Minibinder edits against a Rubritalea phosphopantetheine attachment site

A methionine flanked by glutamates sits on a helix in the middle of this binding site, offering a greasy side chain on an acidic surface. The target is a phosphopantetheine attachment site from Rubritalea, possibly one domain of a larger protein, and the binder is a helical minibinder of 81 residues. All structures and outcomes here are computed, and none is measured in a lab.

Target sequence: MKLDRAGDETRMLGMGLDGVELIMAVEEEFGVSLDDAEVASLRTPRDLTAVVWKKLEACHDREGEWTQERVRQVIRQIIREQLGVKDFSDDAEFVRDLGVD

Starting binder: SNELNEEEIMIYRLLKPKLERAQEKVRQGKASSFILPILKENANLLIRVGREFIEDSSVSEEEKKEIRKIIKEQEEFLKNN

Each variant is made from the best design so far, called the baseline, and compared with it. Edits always refer to the binder.

L15V shortens a leucine in the binder's first helix that rests against target Leu13 and Leu17. The edit is predicted to improve binding and is carried forward. Val15 touches target Leu13 and Gly14, while binder Asn42 gains hydrogen bonds to the backbone of target Gly14 and Met15. The smaller side chain may let this stretch of the target settle closer.

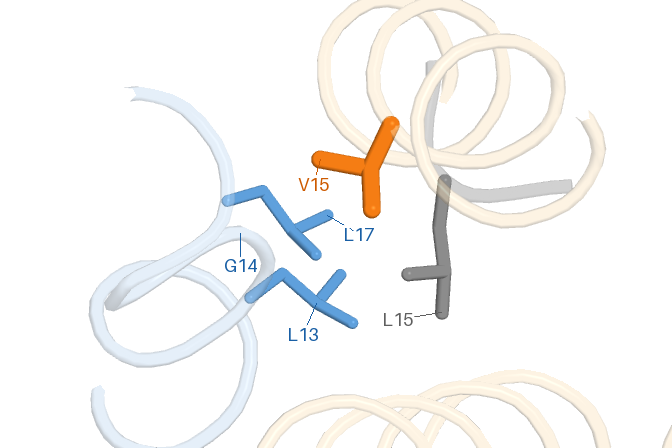
L15V beside target Leu13, Gly14 and Leu17, with the old side chain in gray, the new one in orange and target residues in blue. Each close-up shows one of several predicted models, with close polar atoms joined by dashes; the text goes by what most predictions agree on, which may be fewer bonds.

I11F puts an aromatic ring in place of a first-helix isoleucine that touches target Thr10. It is computed to be unfavorable, so Ile11 stays. Phe11 lies against target Leu13 instead, and binder Val15 and Asn42 lose their packing and hydrogen bond, respectively, with target Gly14. The ring probably disturbs the close fit there.

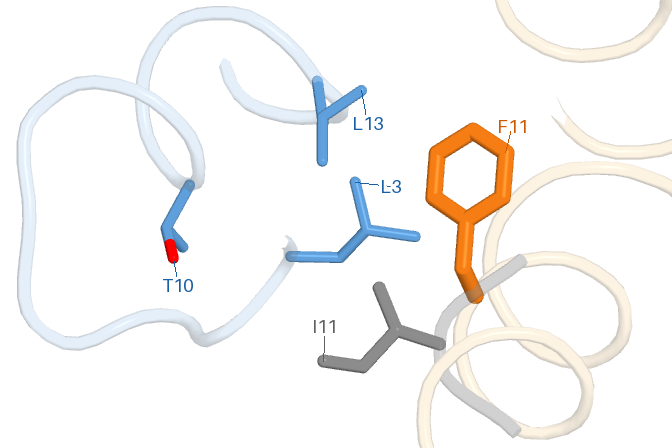
I11F with target Leu3, Thr10 and Leu13.

L19N swaps a first-helix leucine, packed against target Leu17, for a polar residue of similar size. This is predicted to impair binding severely and is dropped. The variant has no reliably modelled arrangement on the target, so there are no new contacts to interpret. A plausible cause is the cost of burying an amide among hydrophobic side chains.

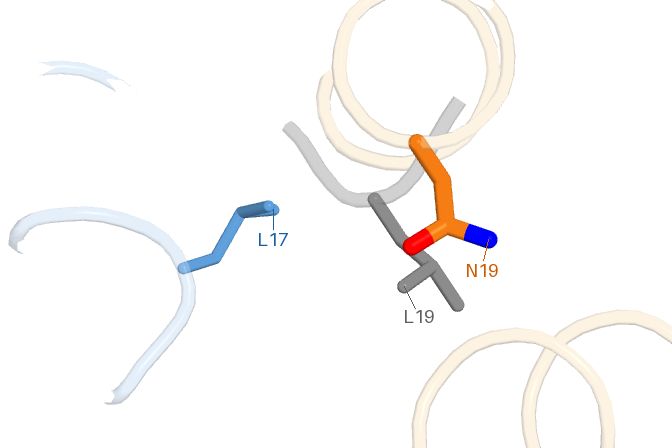
L19N next to target Leu17.

K25Y replaces a first-helix lysine that lies on target Met24 and forms a salt bridge with Glu28. The change is computed to be favorable and joins the baseline. Tyr25 spreads over target Met24, Glu27 and Glu28 and hydrogen bonds to Glu27. Tyrosine seems to suit this mixed surface, with a ring to cover the methionine and a hydroxyl to meet a carboxylate.

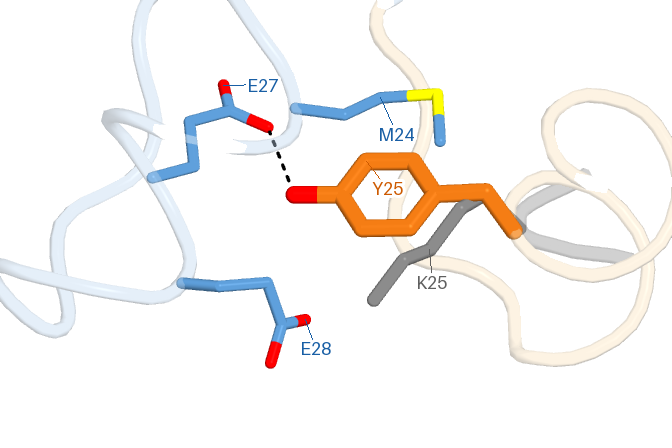
K25Y among target Met24, Glu27 and Glu28.

S32H enlarges a serine in the loop between the binder's helices, where it hydrogen bonds to target Asp36. The variant is computed to be strongly unfavorable and is set aside. His32 bonds to target Glu27, Asp36 and the Leu34 backbone, but binder Ile11, Val15 and Leu19 all lose packing contacts. Making room for the ring may unseat the first helix, at a cost the local bonds cannot repay.

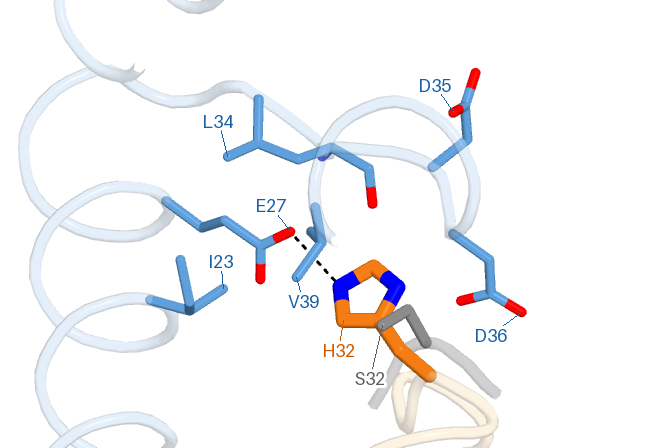
S32H with target Glu27, Leu34, Asp35, Asp36 and Val39.

I11F is tried again on the baseline that carries Tyr25, where Ile11 still touches target Thr10. It is predicted to impair binding and is not kept. This time the ring finds no stable partner on the target, which suggests that it gives up the isoleucine's contact for little in return.

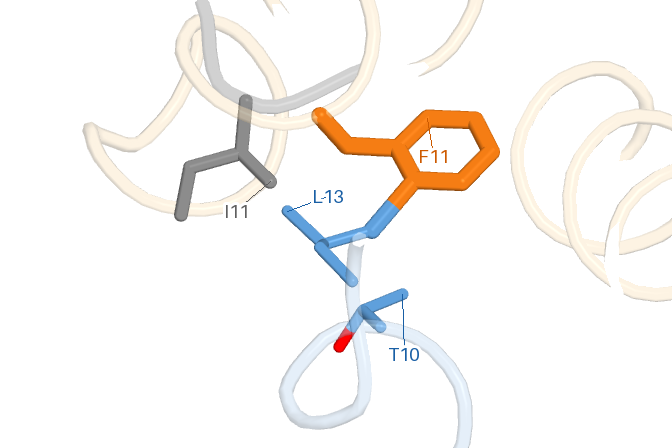
I11F near target Thr10 and Leu13.

L4E puts a negative charge near the binder's N terminus, replacing a loop leucine with no lasting target contact. Predicted binding is essentially unchanged, and the baseline keeps Leu4. Glu4 only grazes target Lys2, probably too loosely for the opposite charges to matter.

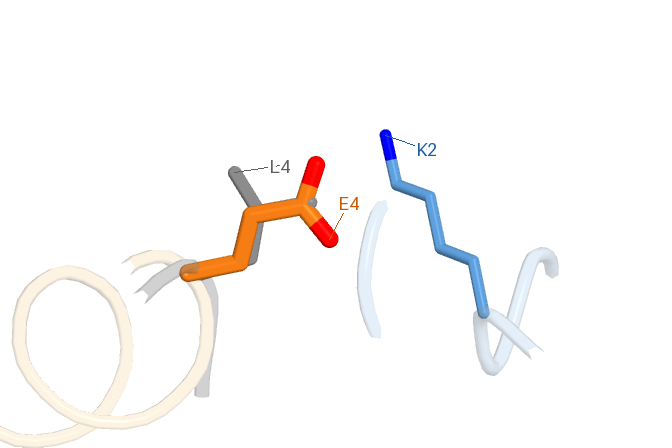
L4E and target Lys2.

N42K replaces a second-helix asparagine that hydrogen bonds to the backbone of target Gly14 and Met15 and rests against Gly14 and Leu17. The edit is computed to be unfavorable and is discarded. Lys42 keeps only the Leu17 contact, and binder Val15 comes away from target Leu13 and Gly14. A long, flexible lysine apparently cannot stand in for the short amide against this backbone.

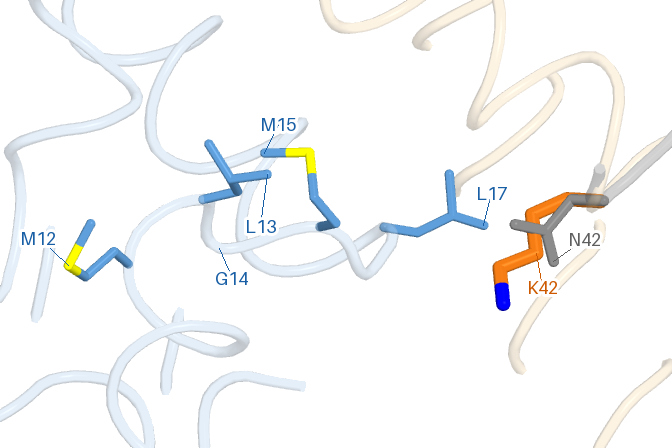
N42K beside target Gly14, Met15 and Leu17.

R21N/N42W/E52V alters both helices. In the baseline, binder Arg21 forms a salt bridge with target Glu21, Asn42 bonds to the target backbone, and Glu52 touches target Ala6. Together the edits are predicted to impair binding greatly, and none is kept. Asn21 merely brushes target Met24, Trp42 lies on target Leu13 and Leu17 without the backbone bonds, and Val52 has no persistent contact. The lost polar interactions are a likely cause, though the blame cannot be assigned to any one edit.

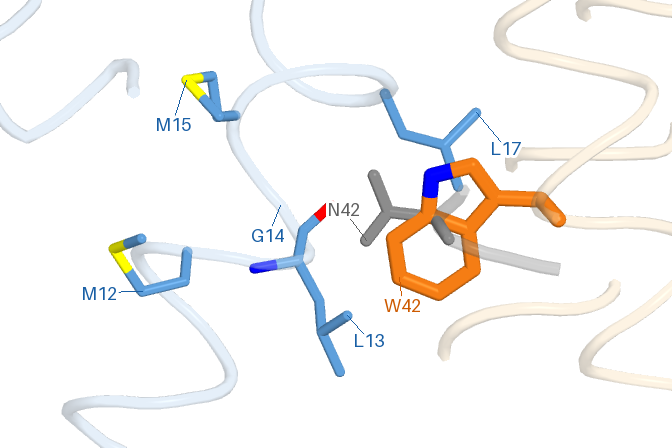
N42W with target Leu13, Gly14, Met15 and Leu17.

S33R changes the serine at the start of the binder's second helix, which holds target Asp36 through both its backbone and its hydroxyl. The result is computed to be highly unfavorable, and Ser33 remains. Arg33 keeps the backbone bond and forms a salt bridge with Asp36, yet the binder shifts and loses contacts with target Thr10, Met12 and Gly14. The free backbone NH groups at the start of a helix are natural partners for a carboxylate, and a bulky side chain may spoil the approach despite its complementary charge.

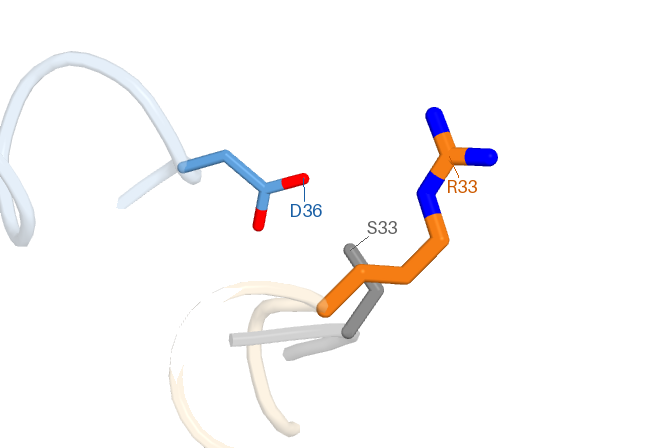
S33R facing target Asp36.

N42A trims the asparagine that bonds to the backbone of target Gly14 and Met15 down to a methyl group. This is predicted to impair binding, and the baseline stands. Ala42 makes only glancing contact with target Leu13 and Leu17, the binder moves, and its Val15, Leu19 and Leu45 lose packing contacts. On this baseline, the amide appears to help hold the binder in position.

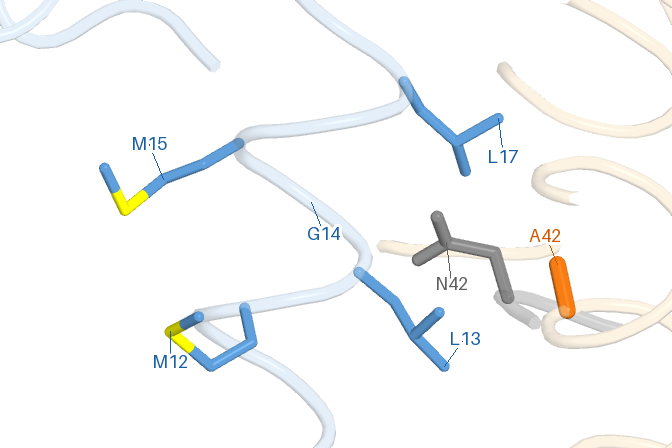
N42A alongside target Leu13, Gly14, Met15 and Leu17.

F34W/N42A/V49I combines edits along the second helix. Binder Phe34 touches target Val39 and bonds through its backbone to Asp36, binder Asn42 holds the target backbone at Gly14 and Met15, and binder Val49 touches target Glu9. The combination is predicted to improve binding, and all three edits enter the baseline. Trp34 keeps the backbone bond and covers target Val20, Ile23, Asp36 and Val39, while Ala42 meets target Leu17 and Ile49 has no regular partner. Since N42A alone is unfavorable, the other edits presumably offset or remove its cost. The broader hydrophobic contact of the indole is a plausible reason, but this variant does not isolate it.

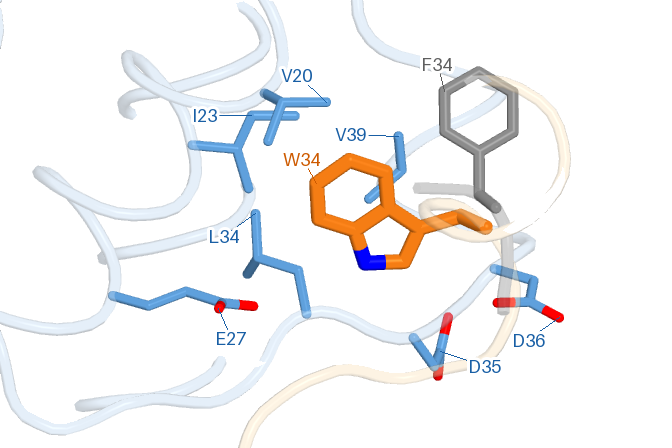
F34W with target Val20, Ile23, Asp36 and Val39.

L45I moves the branch point of a second-helix leucine that has no stable target contact in this baseline. It is computed to be unfavorable, so Leu45 is retained. Ile45 reaches target Glu9 and Leu13, but the binder repositions, losing the backbone bond from its Ser33 to target Asp36 and contacts with target Gly16 and Leu17. New packing at the edge may come at the expense of the central fit.

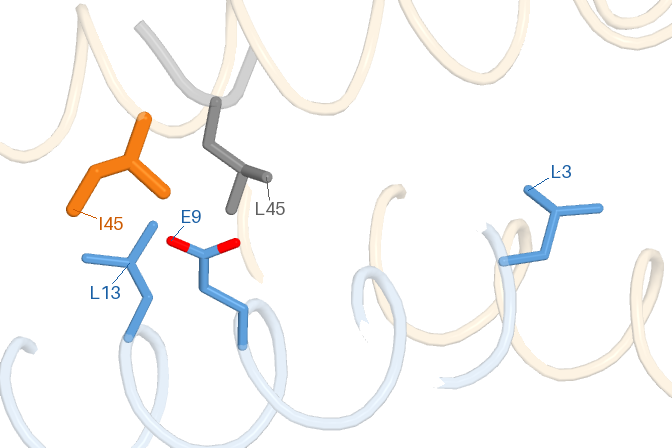
L45I near target Leu3, Glu9 and Leu13.

W34H puts a smaller, more polar ring in place of the tryptophan that covers target Val20, Ile23, Asp36 and Val39. The edit is predicted to impair binding sharply and is rejected. His34 keeps the contacts with Asp36 and Val39 but no longer reaches Val20 or Ile23, and the binder shifts. This supports the idea that the patch needs a large hydrophobic ring.

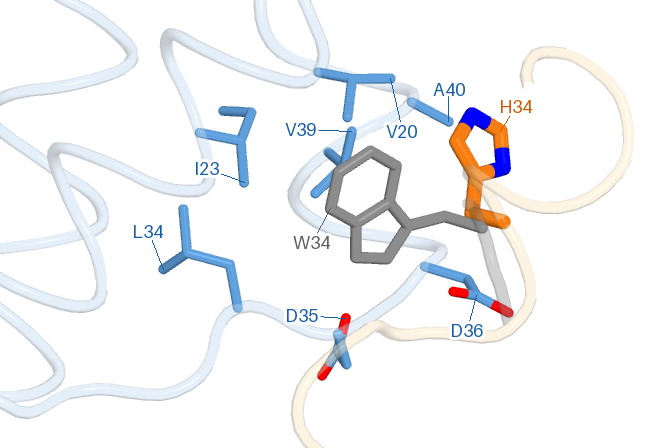
W34H against target Val20, Ile23, Asp36 and Val39.

Y25F removes the hydroxyl from the tyrosine that lies over target Met24, Glu27 and Glu28 and hydrogen bonds to Glu27. It is computed to be strongly unfavorable, and Tyr25 stays. Phe25 still touches Met24 and Glu28 but loses Glu27, and as the binder moves, its Ser33 gives up the backbone bond to target Asp36. Because the side chains differ only by the hydroxyl, its hydrogen bond is likely an important anchor.

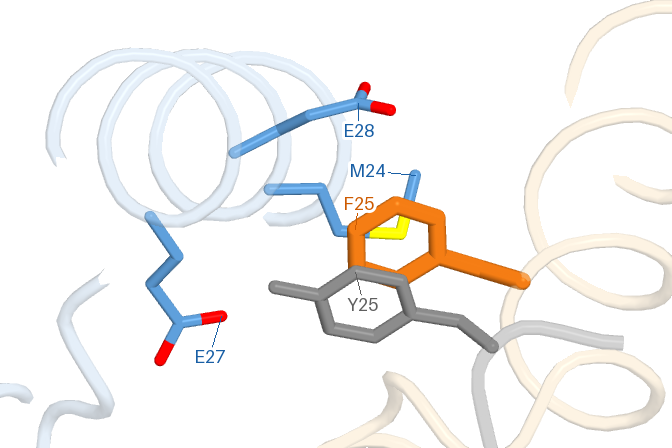
Y25F with target Met24, Glu27 and Glu28.

S32A takes the hydroxyl off the loop serine, which in this baseline bonds to the backbone of target Leu34. The change is predicted to impair binding and is not adopted. Ala32 rests against target Asp35 with no hydrogen bond, and binder Ala22 parts from target Met24. Taken with S32H, this suggests that the position needs a side chain that is both compact and polar.

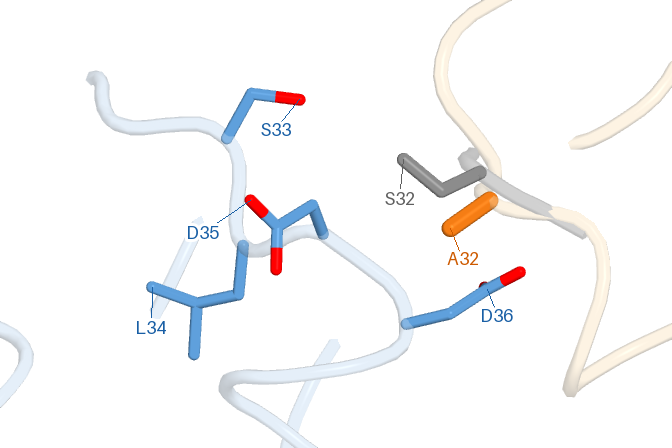
S32A beside target Ser33, Leu34, Asp35 and Asp36.

I11F/S32N/S33G changes binder Ile11, now without a consistent target contact, along with Ser32, bonded to the target Leu34 backbone, and Ser33, bonded to target Asp36. The set is computed to be roughly neutral, so the baseline is unchanged. Phe11 also finds no regular partner. Asn32 preserves the bond to Leu34 and adds one to the target's own Ser33, while Gly33 keeps the backbone bond to Asp36. Preserving these backbone bonds with modest side chains may explain the tolerance, although opposing effects could also cancel.

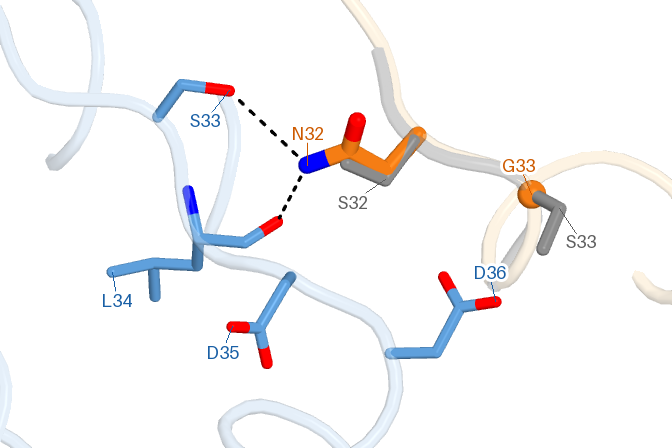
S32N/S33G with target Ser33, Leu34, Asp35 and Asp36.

K30F replaces a binder loop lysine that forms a salt bridge with target Glu28. The edit is computed to be unfavorable and is left out. Phe30 makes no lasting contact with the target, and binder Ala22 loses touch with target Met24. The likely cost is a charge pair traded for a hydrophobic ring with no target surface to cover.

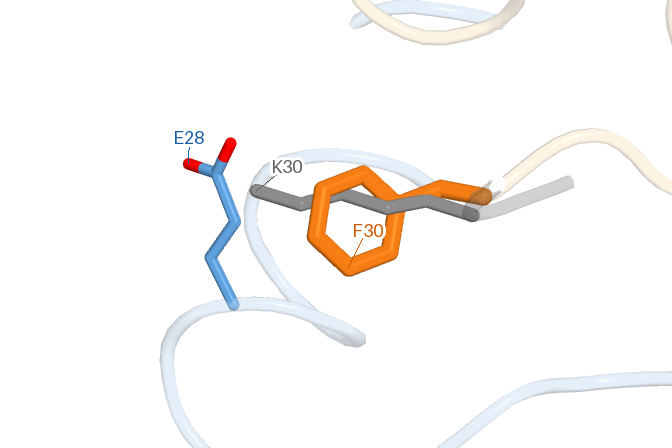
K30F near target Glu28.

The best design overall is L15V/K25Y/F34W/N42A/V49I. Together these edits are predicted to improve binding greatly over the starting design, and the interface is modelled with confidence.

Final binder: SNELNEEEIMIYRLVKPKLERAQEYVRQGKASSWILPILKEAANLLIRIGREFIEDSSVSEEEKKEIRKIIKEQEEFLKNN

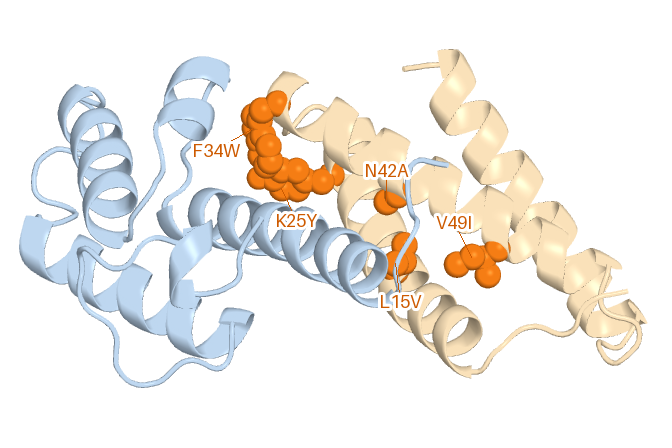
The whole final complex, with the target in pale blue, the binder in pale orange and the side chains that differ from the start as orange spheres.

The predictions favor a binder with aromatic anchors at positions 25 and 34. Position 25 calls for tyrosine, whose ring covers target Met24 while its hydroxyl bonds to Glu27. Position 34 calls for a large hydrophobic ring, with tryptophan spanning target Val20, Ile23 and Val39. Between them, the predictions favor a compact hydrogen-bonding residue at 32 and a small residue at 33, leaving the start of the second helix free to meet target Asp36.

Around these anchors, binder Ala22, Ile35, Ile38 and Ala42 supply nonpolar contacts along the target helix from Gly16 to Met24. Binder Lys18, Arg21 and Lys30 pair with target Asp18, Glu21 and Glu28, respectively, though only Lys30 is tested alone. Valine is favored over leucine at 15, and leucine over asparagine at 19, although neither position contacts the target steadily in the final model. At 42, asparagine does better than either single replacement, and alanine is carried only in company with F34W/V49I.

The changes to avoid, by these predictions, are bulk at binder positions 32 and 33, loss of hydrogen bonding at 25 or 32, a small polar ring at 34, and phenylalanine in place of the charge at 30. Phenylalanine at 11 and isoleucine at 45 bring no predicted benefit. Extra local contacts are a poor guide on this target when they move the rest of the binder out of place.